Researcher: A tryptophan stands out in the loops of this site, among several other aromatic residues. The target is a nucleotidyltransferase domain-containing protein from Rhodobacterales, and the binder is an 86-residue minibinder.

Target: MASAKFVKDLLEDIRQLGCRVWLDGGWGVDALLRQQTRAHGDVDIVLEARCVGRVCDRLRSNGFAPAPTVDACDWNFVFAREHSERVDFHVVTFDATGRGIYGPPENGAFYPADAFTGQGSVGGVPVACMSATFQVANRVGYPLRPQDYHDLRALRSAFGICADARG

Starting binder: MTKEEYLETLQKALLAAQNQFENFGNAGEGGKKRLRYLKKLMREALKTGYVKKEELRKLFKKVIKQKSISAAQVKKLVKLLKEVIS

Modeller: That is the target's W75. The structures here are computed, and every gain or loss in binding is a prediction rather than a measurement. Each trial is compared with the template, the best design so far.

Researcher: The first trial pairs A27→F, in the loop after the binder's helix 1, with R36→H in helix 2. What happens?

Modeller: Predicted binding is weaker. Alanine nestles against target Y102, F110 and Y111, and its backbone hydrogen-bonds to N138. Phenylalanine keeps only F110 and Y111, while histidine gives up arginine's salt bridge to target D71. Either loss could be responsible.

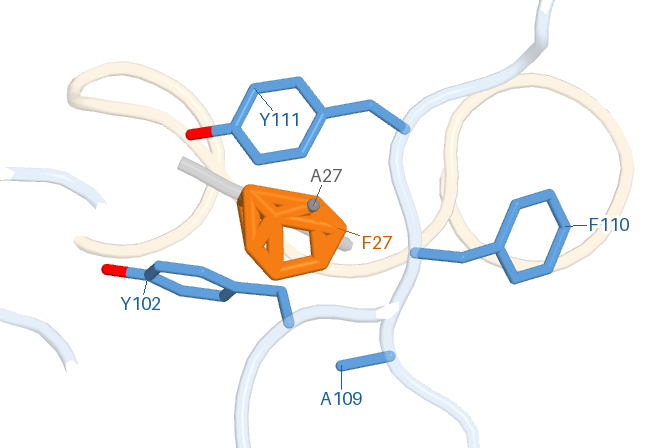
A27→F beside target Y102, F110 and Y111, with the old side chain gray, the new one orange and target residues blue. The close-ups each come from a single predicted structure, whose polar contacts are dashed; only those that persist from model to model count as bonds in the text.

Researcher: What about R34→E, in helix 2?

Modeller: It weakens predicted binding. Arginine hydrogen-bonds to target N138 and the backbone of V140, and rests against G141. Glutamate keeps only the G141 contact, probably because it is shorter and cannot donate those bonds.

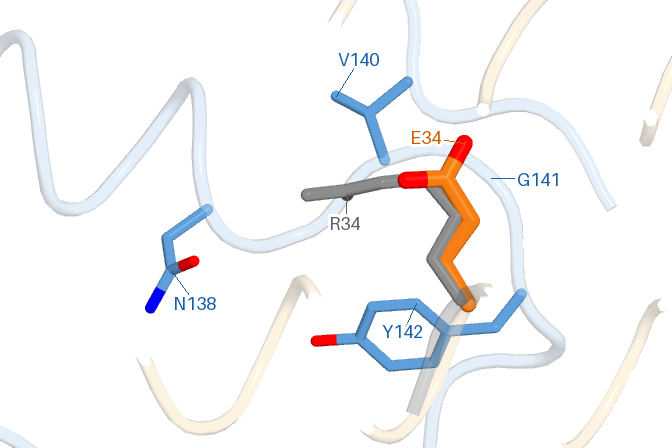
R34→E with target N138, V140, G141 and Y142.

Researcher: And G25→L with A27→L, both in the loop?

Modeller: The pair is predicted to bind more weakly. Glycine's light touch on target G108, A109 and F110 disappears, and L27 retains only F110. The binder shifts, and its F24 leaves target P112 and A137. The loop may lack room for this much bulk.

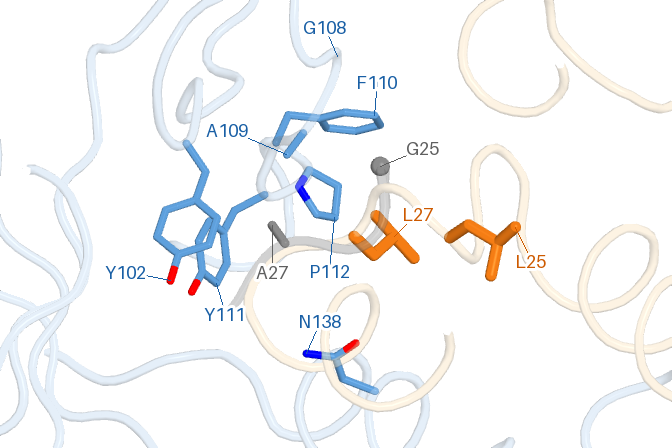
G25→L and A27→L near target Y102, F110, Y111 and N138.

Researcher: How does E22→Q, in helix 1, fare with A27→H?

Modeller: Weaker binding is predicted. Glutamine loses glutamate's glancing contact with target F110. Histidine meets target Y102 and A109 but abandons F110, Y111 and the bond to N138. That suggests a poorer fit than alanine's, though the changes are not separated.

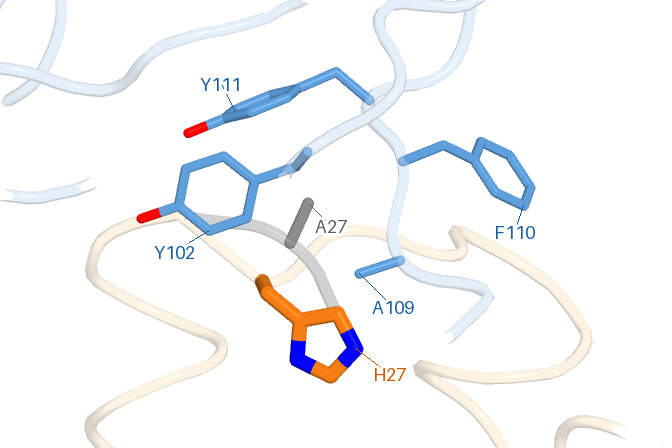
A27→H among target Y102, A109, F110 and Y111.

Researcher: What comes of G30→V in helix 2 with Q73→Y in helix 4?

Modeller: Predicted binding is stronger, and both enter the template. Where glycine grazes target N138 and Y142, valine presses against them and R139. Tyrosine drops glutamine's hydrogen bond to the target G108 backbone and finds no lasting partner. Meanwhile binder F21 settles on target G108 and A109, and binder G25 forms a backbone bond with F110, although A27 loses its bond to N138. Neither change can take the credit alone.

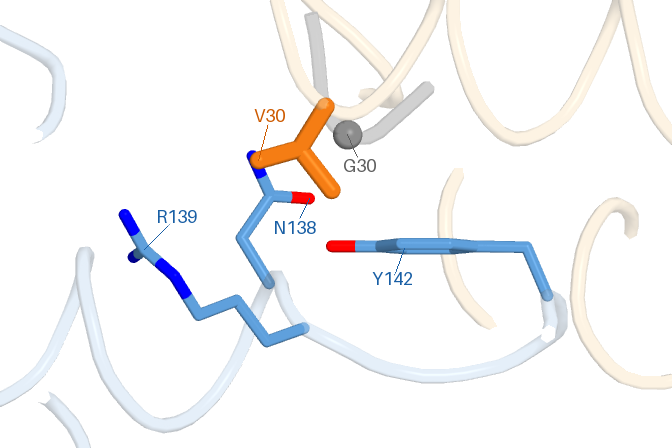
G30→V with target N138, R139 and Y142.

Researcher: Does N23→T, in helix 1, make a difference?

Modeller: Yes, predicted binding weakens. Asparagine has no regular partner, and threonine only brushes target F110. Binder F24 regains target P112, but the new F21 contacts and the G25 bond vanish. Perhaps the branched side chain disturbs the end of the helix.

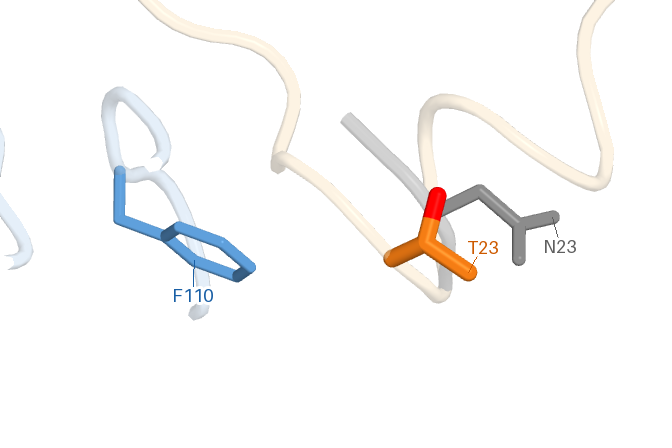
N23→T near target F110.

Researcher: And K33→S, in helix 2?

Modeller: This too gives weaker predicted binding. Lysine lies against target Y142, close to the like-charged R145. Serine removes that charge and still touches Y142, but binder R34 loses its hydrogen bond to N138. Lysine's long chain may help seat the helix enough to offset any repulsion.

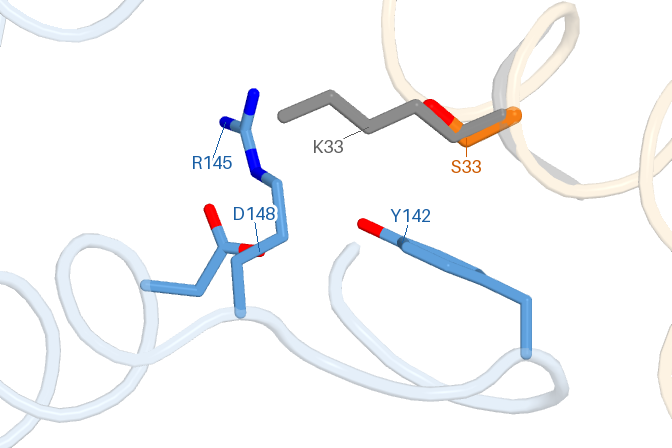
K33→S with target Y142, R145 and D148.

Researcher: What of F21→L in helix 1, with I69→L in the loop before helix 4?

Modeller: Binding is expected to be weaker. Phenylalanine covers target G108 and A109, whereas leucine only skims G108 and F110. Either residue at 69 just brushes target N107, and binder K32 loses its packing against D71. A flat ring plausibly suits those small residues better, but that change is not isolated.

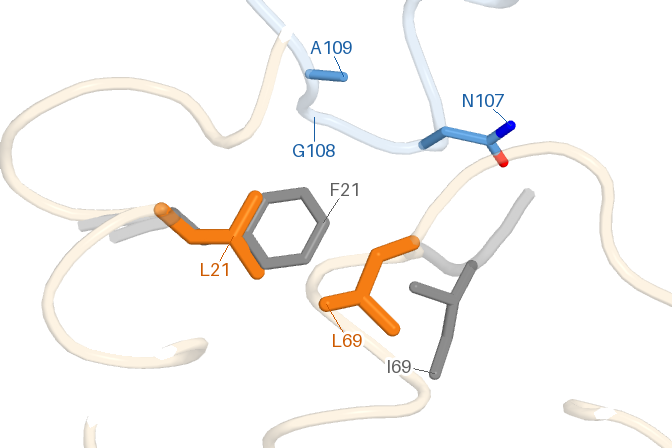
F21→L and I69→L beside target N107, G108 and A109.

Researcher: Next, F24→Y in helix 1 and G31→A in helix 2?

Modeller: Together they strengthen predicted binding and join the template. Tyrosine sits against target A137 as phenylalanine does, and neither residue at 31 holds a target contact. Binder Q20 gains target N138, and R34 gains packing against V140 while losing a bond to N138. Alanine may steady the helix, but the contacts offer no clear explanation.

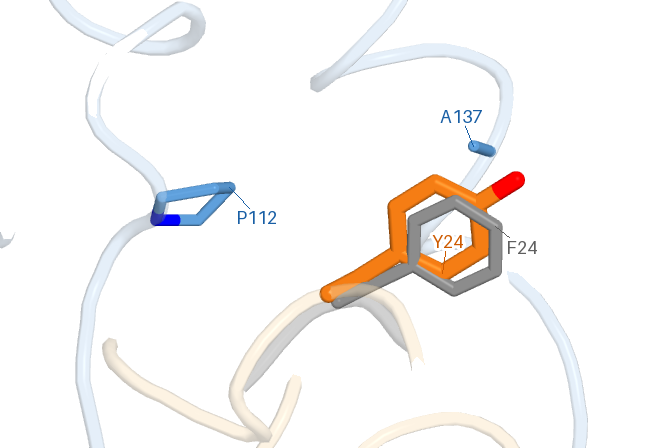
F24→Y with target P112 and A137.

Researcher: What does V30→G do, restoring the starting residue?

Modeller: Predicted binding gets stronger, so the template takes glycine back. Valine's packing against target N138, R139 and Y142 shrinks to a light touch on N138 and Y142. In exchange, binder A27 and R34 recover hydrogen bonds to N138, and binder E29 gains one to H90. Glycine may let these neighbours approach more closely. In this background, valine's extra contact is no advantage.

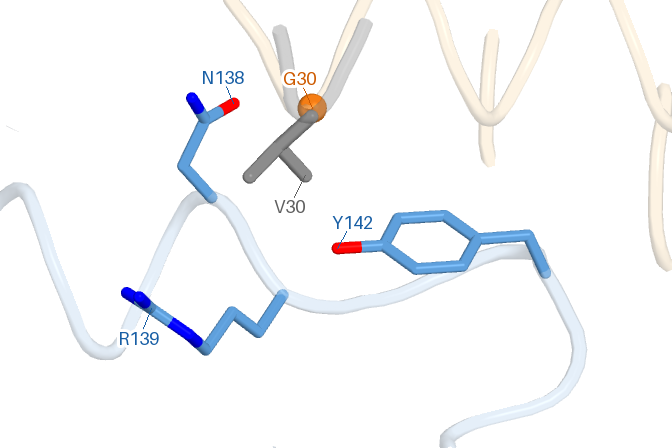
V30→G beside target N138, R139 and Y142.

Researcher: How about G25→V in the loop, with K32→N in helix 2?

Modeller: The prediction is weaker binding. Valine exchanges glycine's backbone bond with target F110 for contact with A137 and N138, and binder F21 and Y24 lose their former partners. Asparagine hydrogen-bonds to target N76 and Y102, but forfeits the salt bridge that lysine makes with D88 in this template. Both the loop's shape and the lost charge could matter.

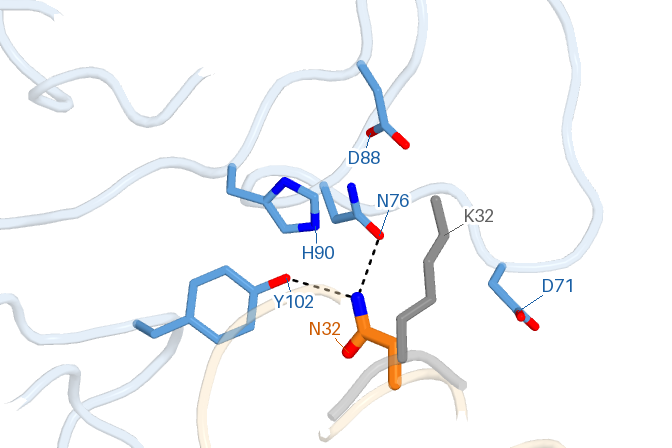
K32→N with target N76, D88 and Y102.

Researcher: And R34→N?

Modeller: Predicted binding is far weaker. Arginine here hydrogen-bonds to target N138 and the backbones of N138 and V140, while lying along V140, G141 and Y142. Asparagine keeps just the V140 bond and the G141 contact, and binder Q20 and F21 lose packing too. Polarity without reach seems insufficient.

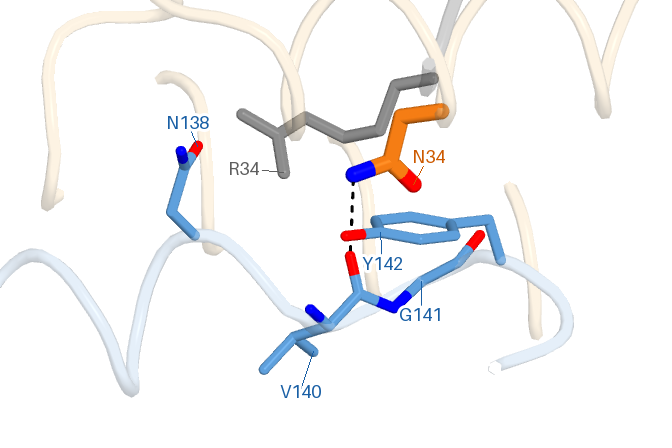
R34→N with target N138, V140, G141 and Y142.

Researcher: Does R34→E behave differently on the current template?

Modeller: It is predicted to bind much more weakly, a larger loss than before. Only target G141 remains of arginine's partners, and new bonds from binder N26 to target F110 do not compensate. Arginine's network is richer in this template, so there is probably more to lose.

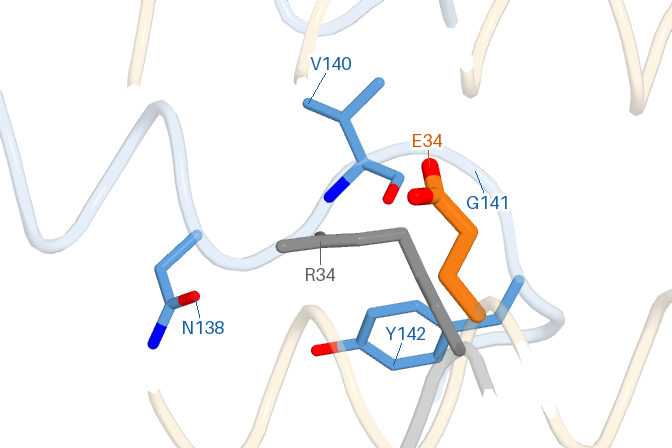
R34→E against target N138, V140, G141 and Y142.

Researcher: What follows from G28→Y in the loop, with K33→I?

Modeller: Far weaker predicted binding. Glycine's backbone bond to target Y111 goes, as tyrosine reaches in among the target's D24, G25, D44, H90, Y111 and F134, hydrogen-bonding to its G25 and D44. Isoleucine touches target Y142 and R145, and binder E29 trades H90 for a salt bridge with R145. Binder A27 loses F110, and K32 its packing against N76. The added contacts may come at the cost of the loop's fit, or of burying acidic groups.

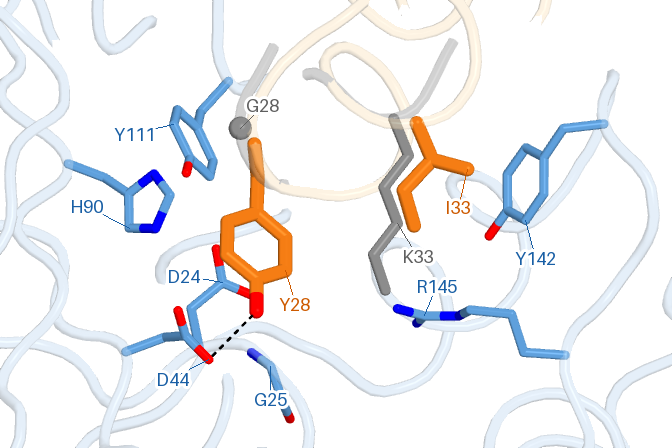
G28→Y and K33→I with target D44, H90, Y111, Y142 and R145.

Researcher: And A27→I with K33→L?

Modeller: Again predicted binding is much weaker. Isoleucine keeps alanine's contacts and adds target A109 and F134, while leucine lies against Y142 and R145. Binder E29 again swaps H90 for R145, G28 loses its bond to Y111, and K32 its packing against N76. Both trials with a hydrophobic residue at 33 share the E29 swap, so losing lysine may contribute, though neither isolates it.

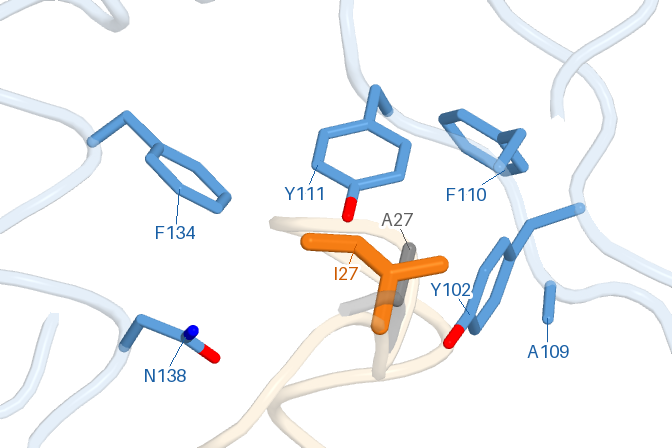
A27→I among target Y102, A109, F110, Y111 and F134.

Researcher: Which design is best overall?

Modeller: The template carrying F24→Y, G31→A and Q73→Y. Its predicted binding is far stronger than the starting binder's, and its modelled interface is confident.

Final binder: MTKEEYLETLQKALLAAQNQFENYGNAGEGAKKRLRYLKKLMREALKTGYVKKEELRKLFKKVIKQKSISAAYVKKLVKLLKEVIS

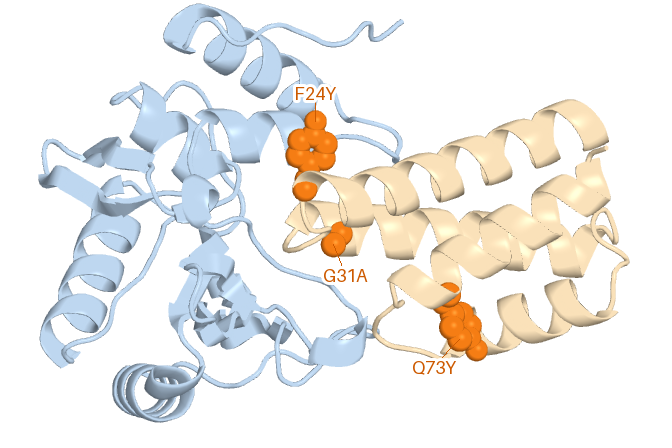
The whole final complex, with the target pale blue, the binder pale orange and side chains that differ from the start as orange spheres.

Researcher: So what does this target want from a binder?

Modeller: The predictions most clearly favor arginine at binder position 34, long enough to lie along target V140 to Y142 while donating hydrogen bonds. They also favor a compact turn, with G25, A27 and G28 offering backbone bonds to target F110, N138 and Y111, followed by glycine at 30. Larger residues at 25, 27 and 28 appear only in designs with weaker predicted binding, though always with a second change.

Around that turn, the favored design keeps N23 and places aromatic rings at 21, 24 and 37, against target G108 and A109, A137, and Y142 and P143 respectively. Binder K32 and R36 pair with target D88 and D71, and K33 is preferred despite nearby R145. Binder residues 67 to 71 add contacts around target W75 and N107, a patch these trials hardly probe. The predictions argue against shortening 34 or reversing its charge, replacing K33, and adding bulk that gains contacts while displacing hydrogen bonds.